Mutating a minibinder against an archaeal copper-binding protein

The starting design is a 73-residue minibinder that lays two helices across strands, loops and a short helical stretch of a copper-binding protein from a Nitrososphaerota archaeon. All structures and outcomes here come from computed models of the complex, and none is measured.

Target sequence: MLEESGFGFLQGPSNMLNTTNATATNNTLISKSVQINSADTKEGTDGKSVNIDLQIQPYPISKNVDSQFMITFLQPSTQTVQVHVDYDFAITKMNSEVFRASSKTGQPLLHTAEGIVKIPYKFEEPGQYSLQVSIMGINFIPIQTEQALFDLKIS

Starting design: MRRRRSPWDDLLEDALEEAIEALVPIYDGYTEDLQNELTGLSRDPESREIARELLQIIRRLVRLRREVRRRAR

The predicted pose of the binder on its target:
């Protein structure tokens, strides 16, 4: 994996190494997440096929309270709802996945005809969590999986 | 309306359009039932298998429709 080191300075100018020097691995490390600081947070997927509007009720979230995540998929250019999205939703704490919607339904992915989904969850422990919304299809056409990451604190 | 070079291509495209138009709302109905399982309400395990199969069928129909449309261009 290309790589290294922020990849790079130019040696070819100078670095050609090869595409580039630096380093492979680093792509996941440069993925950005968005800290959730209110009941409504927006973020585009890393492949830019949709923007995601994430609404949380209640906010702030306490442990052992029934919470709801409402996910709206938006077309980036028009900010209108994108219908027929194949998606998944996962929650991770400390690099351990504690919830995945597709696993809960026994399906490899979930589908929203309306482009809006409501996902209930109850956190059993306080702490920092990472939420992953991913998409892998639009209008029944598969795409390379894209994601948006959100950081959330539970009290 | 686009002109086609083969009457079979025209017939196939029309059939695919009808099939997709019929199956998508039915699949959407099954998908709503699966989403209720996120709340802990069980619907029907056989519906989960049907929904999985419908997704694959619709994807194949959509892919074939694109291929037929490409031939007409």
């Amino acid at each position: 994996m290309l790589e290294e080191s922020g990849f790079g300075f130019l040696q070819g100018p100078s670095n050609m190494l090869n595409t580039t020097n630096a380093t492979a691995t680093n792509n996941t490390l440069i993925s950005k997440s968005v800290q959730i600081n209110s009941a409504d947070t927006k973020e585009g997927t890393d492949g830019k096929s949709v923007n995601i509007d994430l609404q949380i009720q209640p906010y702030p979230i306490s442990k052992n309270v029934d919470s709801q995540f409402m996910i709206t998929f938006l077309q980036p250019s028009t900010q209108t709802v994108q219908v027929h999205v194949d998606y998944d939703f996962a929650i991770t704490k400390m690099n351990s996945e504690v919830f995945r919607a597709s696993s809960k339904t026994g399906q490899p992915l979930l589908h929203t005809a309306e482009g809006i989904v409501k996902i209930p969850y109850k956190f059993e422990e306080p702490g920092q969590y990472s939420l992953q919304v991913s998409i892998m299809g639009i209008n029944f056409i598969p795409i390379q999986t894209e994601q948006a990451l959100f950081d959330l604190k539970i009290s | 309306m686009r002109r086609r070079r083969s009457p079979w291509d025209d017939l196939l495209e029309d059939a695919l359009e009808e099939a997709i138009e019929a199956l998508v709302p039915i699949y959407d109905g099954y998908t709503e039932d699966l989403q209720n399982e996120l709340t802990g309400l069980s619907r029907d395990p056989e519906s989960r298998e049907i929904a999985r199969e419908l997704l694959q069928i619709i994807r194949r129909l959509v892919r074939l429709r694109r291929e037929v449309r490409r031939r007409a261009r």

The binder's first helix runs from target Phe140 past His111 to Ala101, Lys104 and Thr105. Its second helix returns from target Gln107 past Leu109 to Asp86 and the Phe140 loop. Each trial mutates the working design, meaning the best binder so far. Mutated residues always belong to the binder, and the partners they contact belong to the target.

Trial 1. Gln35, in the first helix, only grazes target Tyr87, His111, Val117 and Lys118, while Gln56, in the second, has no lasting contact. What does Q35N+Q56P do?

Prediction: The pair is predicted to strengthen binding and enters the working design. Asn35 hydrogen-bonds to target Tyr87 and the His111 backbone, Pro56 stays out of contact, and binder Leu38 picks up target Ile119. The shorter amide probably fits its polar partners better, although neither mutation is tested alone.

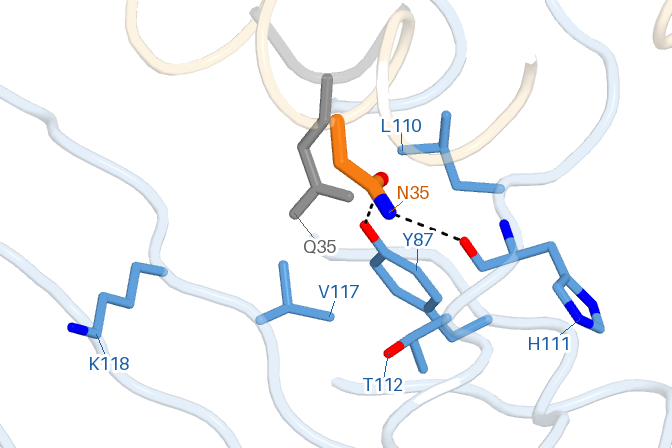
Q35N near target Tyr87 and His111, with the old side chain gray, the new one orange and target residues blue. These views use one predicted model apiece and draw its polar contacts as dashes; the discussion ignores those that don't recur across predictions.

Trial 2. Tyr27, in the first helix, rests on target His111 and Phe140. Arg48, in the second, hydrogen-bonds with target Thr105 and Gln107. How does Y27F+R48Q fare?

Prediction: This variant is less likely to bind, by the model, and is dropped. Phe27 keeps both ring partners, but Gln48 makes no stable contact. Losing the arginine's hydrogen bonds is a plausible cause, though the missing tyrosine hydroxyl may also matter.

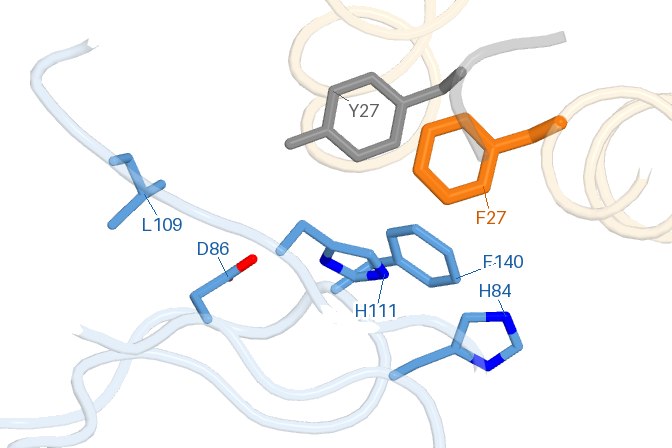
Y27F beside target His111 and Phe140.

Trial 3. Leu34, in the first helix, lies against target Gln107. What follows from L34W?

Prediction: The mutation is predicted to weaken binding, so leucine stays. Trp34 reaches target Leu110 as well as Gln107, but binder Arg48 and Arg52 lose hydrogen bonds to the target's Gly106–Gln107 loop. The bulky ring seems to gain its contact at its neighbours' expense.

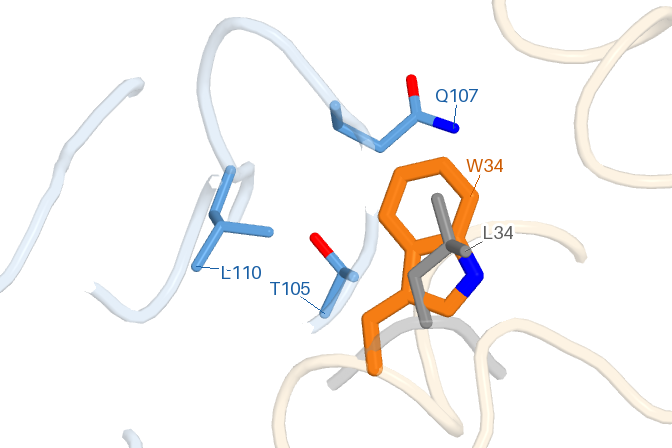
L34W with target Thr105, Gln107 and Leu110.

Trial 4. Leu34 still meets target Gln107, and Arg71 sits in a binder loop with no regular partner. What about L34V+R71L?

Prediction: The binder is more likely to bind, by the model, and both mutations are carried forward. Val34 touches target Thr105 and Gln107, and binder Arg52 settles against target Pro108. Leu71 remains off the interface, so a better fit of the compact valine is the likelier explanation, though its effect is not isolated.

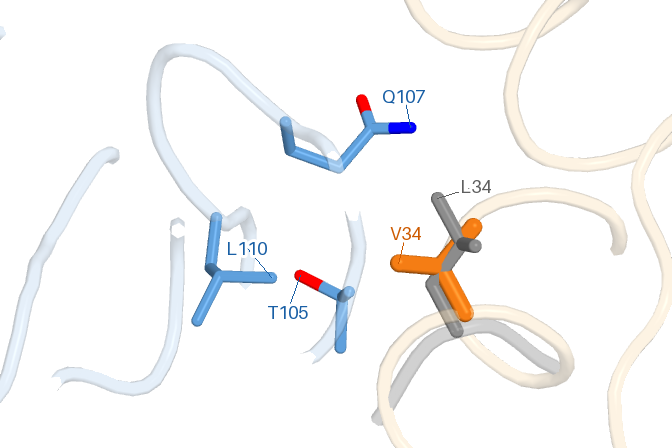
L34V with target Thr105, Gln107 and Leu110.

Trial 5. Arg59, in the second helix, forms a salt bridge with target Asp86 and leans on Phe140 and Pro142. What is the effect of R59Y?

Prediction: It is predicted to weaken binding and is not kept. Tyr59 hydrogen-bonds to Asp86 and adds contacts with target Phe9 and Ile141, while binder Asn35 loses its bond to target Tyr87. The wider packing apparently cannot replace a pair of opposite charges.

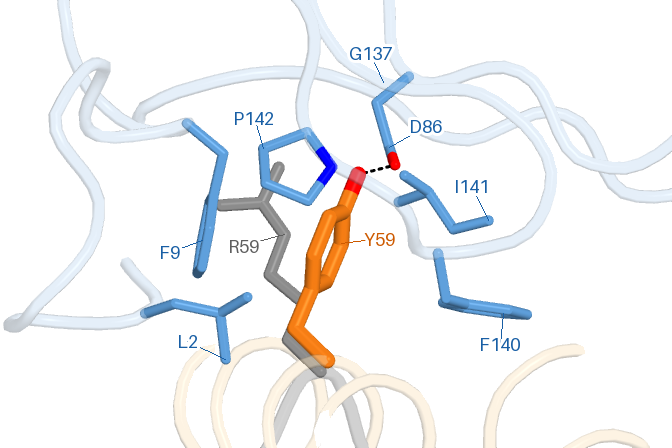
R59Y near target Asp86, Phe140 and Pro142, with the old binder overlaid on the new pose.

Trial 6. Leu55, in the second helix, sits against target Leu109 and Phe140. How does L55R compare?

Prediction: The variant is far less likely to bind, by the model, and is discarded. Arg55 touches Leu109 and hydrogen-bonds to its backbone, but leaves Phe140. A charged group is probably costly between these hydrophobic side chains.

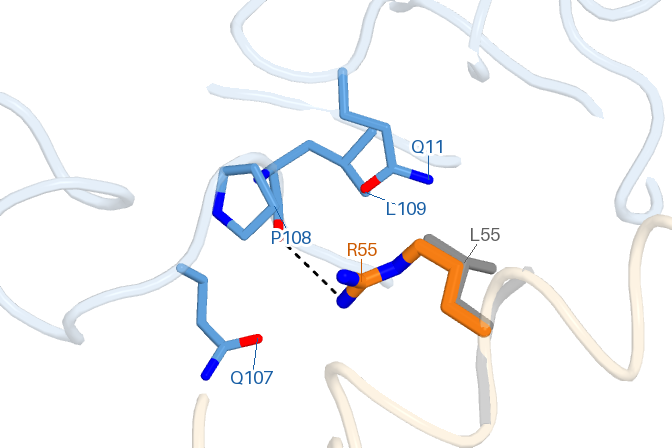
L55R near target Pro108 and Leu109, with the old binder overlaid on the new pose.

Trial 7. Arg48 now hydrogen-bonds to the backbone of target Lys104 and Thr105, and shares a backbone hydrogen bond with Gln107. What happens with R48Y?

Prediction: The mutation is predicted to weaken binding greatly, so arginine stays. Tyr48 merely brushes Thr105 and Gln107, and binder Val34, Leu38 and Arg52 all lose some packing. Arginine can donate hydrogen bonds to several carbonyls at the end of a helix, which a rigid tyrosine presumably cannot match.

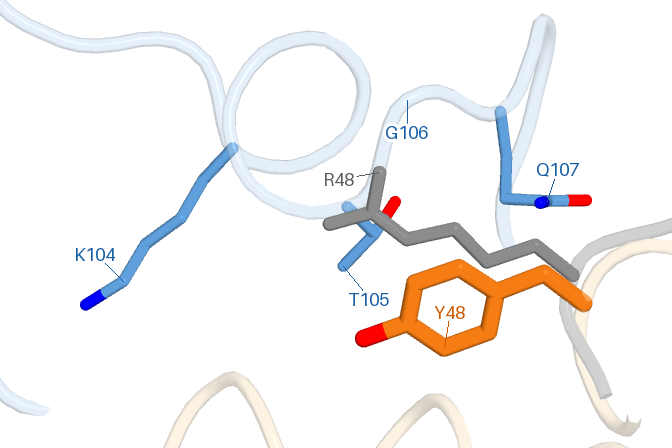
R48Y beside target Lys104, Thr105 and Gln107.

Trial 8. In the second helix, Ala51 scarcely reaches target Gln107, and Ile58 rests on Phe140. What comes of A51L+I58R?

Prediction: This binder is much less likely to bind, by the model, and is set aside. It cannot be placed reliably on the target, so its contacts are unknown. Charge beside Phe140 or crowding at binder position 51 could be responsible.

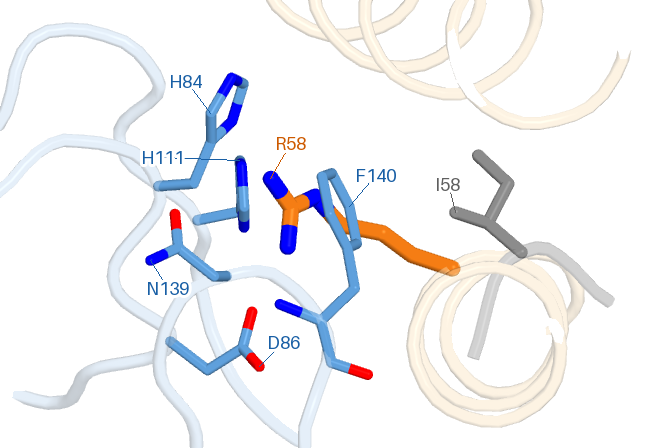
I58R near target His111 and Phe140, with the variant overlaid on the earlier design's pose.

Trial 9. Tyr27 spans target His111 and Phe140, while Arg48 holds the backbone around target Thr105. What does Y27L+R48L do?

Prediction: The pair is predicted to weaken binding sharply and is dropped. Leu27 keeps Phe140 but loses His111, and Leu48 only skims target Gln107. Leucine offers neither a ring nor a side-chain hydrogen bond, so both changes may contribute.

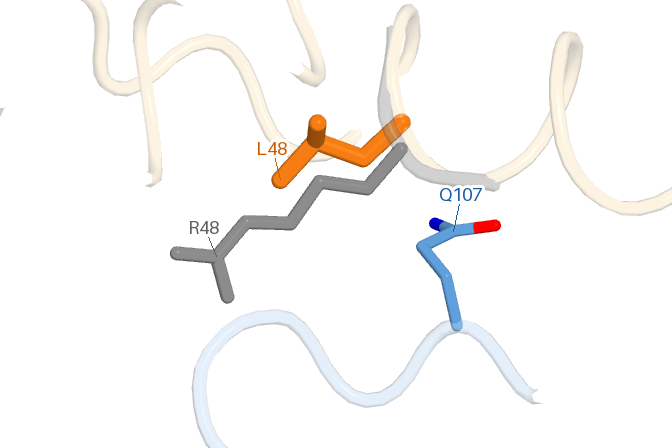
R48L near target Gln107, with the old binder overlaid on the new pose.

Trial 10. Leu38, in the first helix, nestles among target Ala101, Lys104, Thr105 and Ile119, and Arg59 pairs with target Asp86. How does L38K+R59F fare?

Prediction: By the model it is far less likely to bind, and the working design stands. No dependable pose emerges. Lysine would bring charge into a largely nonpolar site beside target Lys104, and phenylalanine cannot form the salt bridge, but these reasons rest on chemistry alone.

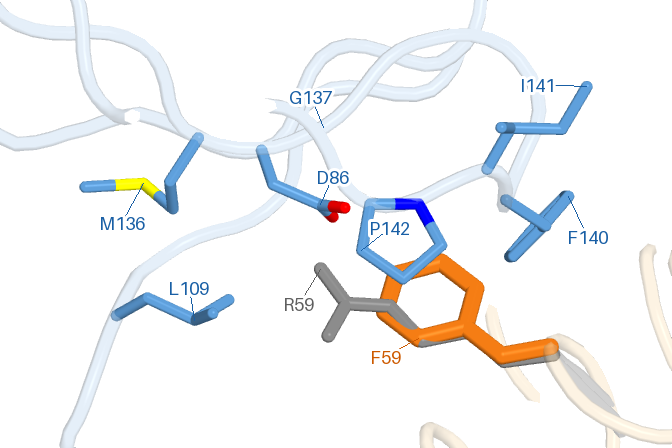
R59F near target Asp86 and Phe140, with the variant overlaid on the earlier design's pose.

Trial 11. Asp28, in the first helix, touches target Ala113, and Val62, in the second, touches Phe140. What follows from D28T+V62L?

Prediction: These mutations are predicted to weaken binding greatly and are not kept. Both new residues retain the old partners, while binder Arg59 slips off target Phe140. The larger leucine may crowd that ring, but the contacts do not explain so large a loss.

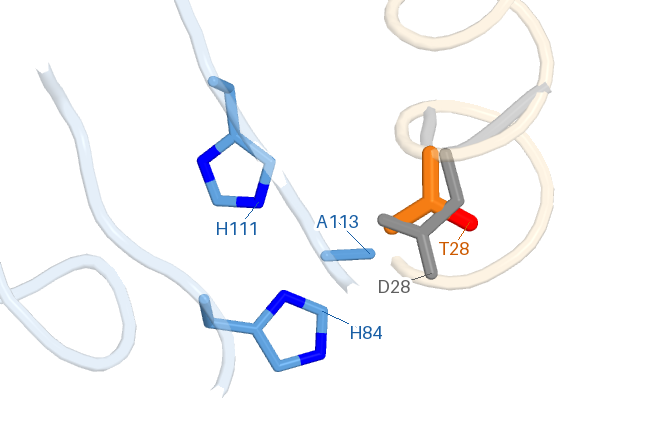
D28T with target His84, His111 and Ala113.

Trial 12. Tyr27 lies on target His111 and Phe140, and Ala51 is just within reach of Gln107. What is the effect of Y27Q+A51E?

Prediction: The variant is much less likely to bind, by the model, and is discarded. Glu51 gains a hydrogen bond to Gln107, but Gln27 loses His111 and hardly meets Phe140. Binder Asn35 also releases target Tyr87. The new bond probably cannot repay these losses.

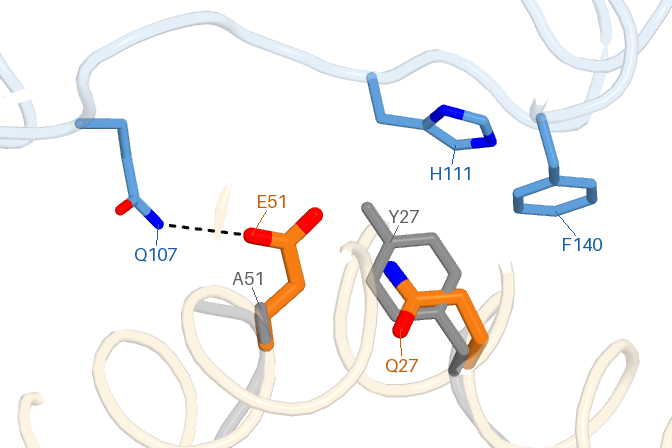
Y27Q+A51E with target Gln107, His111 and Phe140, the old binder overlaid on the new pose.

Trial 13. Val24, in the first helix, shares target Phe140 with Tyr27, which also meets His111. What about V24I+Y27M?

Prediction: The pair is predicted to weaken binding severely, so neither is adopted. Both new side chains touch Phe140, but Met27 misses His111. This suggests that hydrophobicity alone is insufficient at position 27, although Ile24 may share the blame.

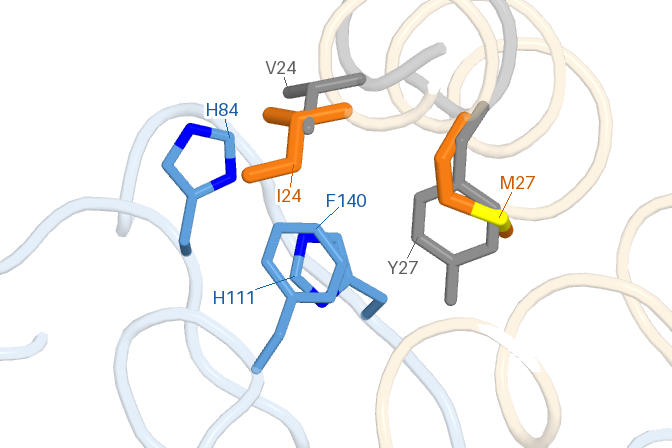
V24I+Y27M with target His84, His111 and Phe140.

Trial 14. Thr31, in the first helix, sits against target His111. What happens with T31A?

Prediction: The mutation is predicted to strengthen binding and joins the working design. Ala31 still touches His111, so the contacts leave the gain unexplained. Alanine favors helices more than threonine does, and it may also avoid burying a hydroxyl.

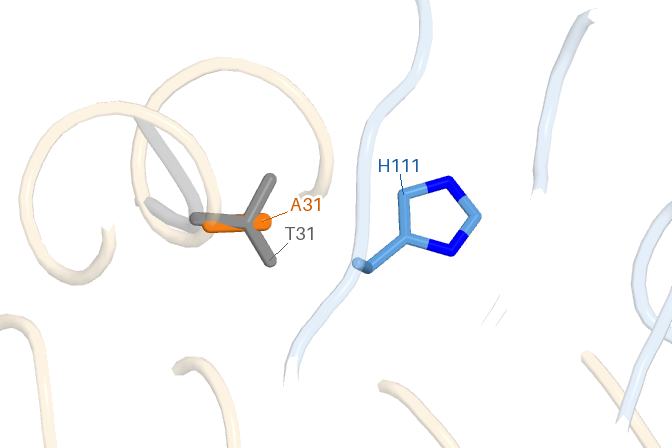
T31A beside target His111.

Trial 15. Arg59 pairs with target Asp86, contacts Phe140 and Pro142, and now hydrogen-bonds to the Met136 backbone. How does R59F fare alone?

Prediction: The binder is less likely to bind, by the model, so arginine remains. Phe59 preserves the packing but neither polar interaction. Together with the tyrosine result, this points to the value of arginine's charged tip.

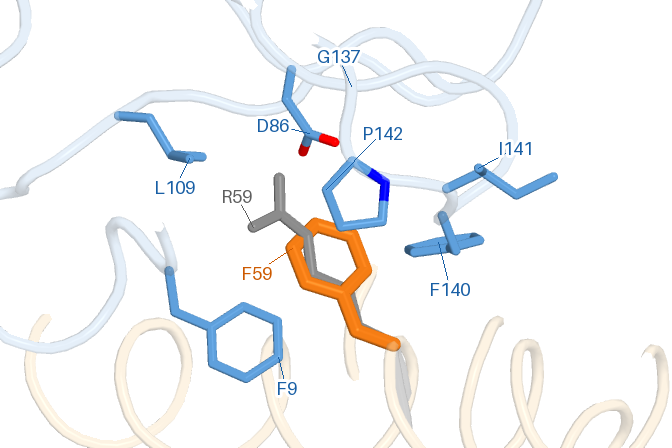
R59F with target Asp86, Phe140 and Pro142.

Trial 16. Leu38 fits among target Ala101, Lys104, Thr105 and Ile119, and Val62 meets Phe140. What does L38Y+V62F do?

Prediction: It is predicted to weaken binding greatly and is dropped. Tyr38 adds target Phe99 and Pro120, and Phe62 adds Ile141, but the binder shifts, costing its Val34, Thr39 and Arg52 contacts. One or both rings may be too large for the original seating.

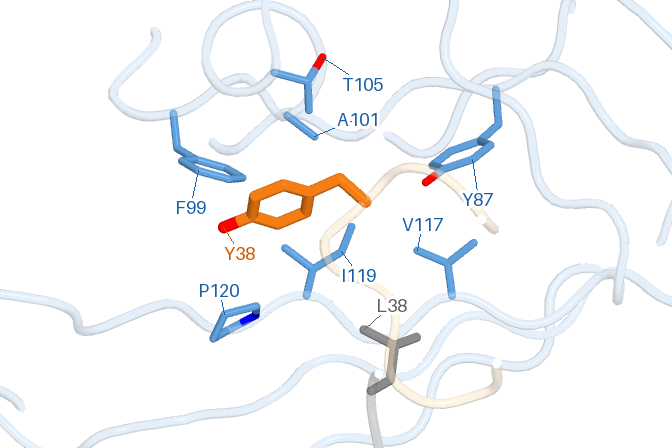
L38Y among target Phe99, Ala101 and Ile119, with the old binder overlaid on the new pose.

Trial 17. Tyr27 contacts target His111 and Phe140, and Thr39, further along the first helix, contacts Pro120. How does Y27H+T39E compare?

Prediction: By the model, this variant is less likely to bind, and it is set aside. His27 keeps both partners, while Glu39 trades Pro120 for target Lys118. The smaller, more polar ring may pack less well, though this trial cannot separate the mutations.

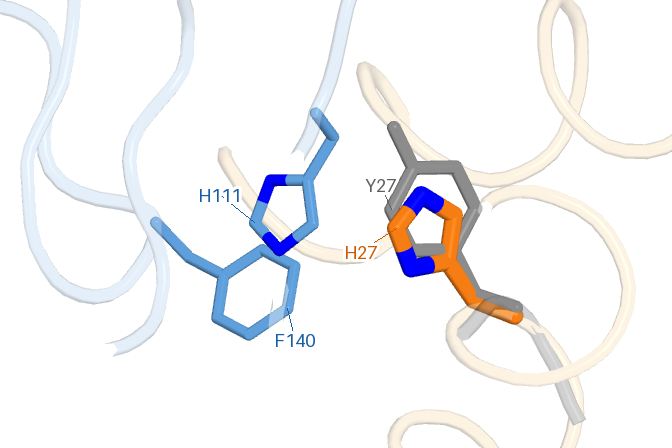
Y27H with target His111 and Phe140.

Trial 18. Asp28 rests on target Ala113, and Thr39 on target Pro120. What comes of D28S+T39E?

Prediction: The pair is predicted to leave binding about unchanged, and the working design stays. Ser28 only grazes target His84 and Ala113, and Glu39 again meets Lys118. Unless their effects cancel, both are tolerated, which suggests that His27 drove the previous loss.

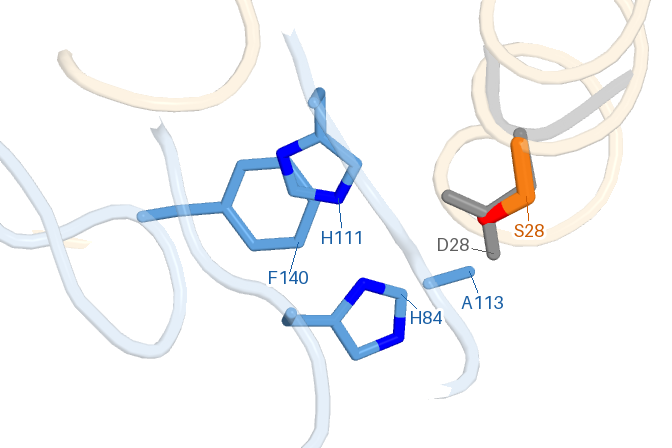
D28S near target His84 and Ala113.

The best design overall carries T31A+L34V+Q35N+Q56P+R71L. By the model it is far more likely to bind than the starting design, and its interface is predicted with confidence.

Final design: MRRRRSPWDDLLEDALEEAIEALVPIYDGYAEDVNNELTGLSRDPESREIARELLPIIRRLVRLRREVRRLAR

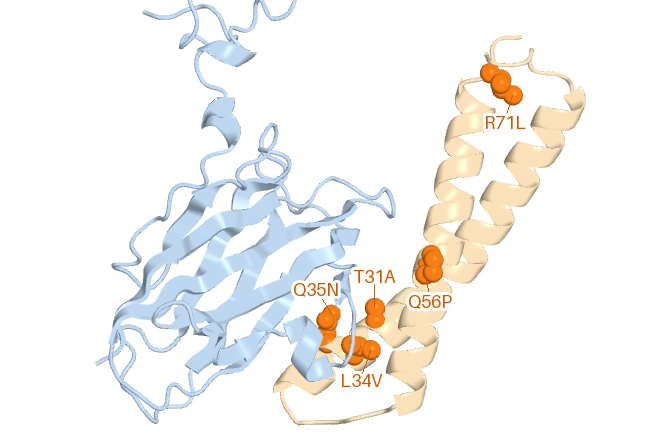
The final complex, with the target pale blue, the binder pale orange and side chains that differ from the start as orange spheres.

For this target, the predictions favor nonpolar cover over Phe140, supplied by binder Val24, Leu55, Ile58 and Val62, with Tyr27 spanning target Phe140 and His111. Only rings keep both contacts at position 27, although it is never mutated alone. Arginines are favored on either side: binder Arg48 for the target backbone around Thr105, and binder Arg59 for target Asp86. Along the first helix, the favored design has a small Ala31, a compact Val34, an Asn35 that hydrogen-bonds to target Tyr87 and His111, and a Leu38 seated against the target's helix.

The predictions argue against replacing either arginine, putting charge into the hydrophobic contacts, or adding large rings at binder position 34 or at 38 and 62 together. Extra contacts tend not to improve modelled binding when they displace those already in place.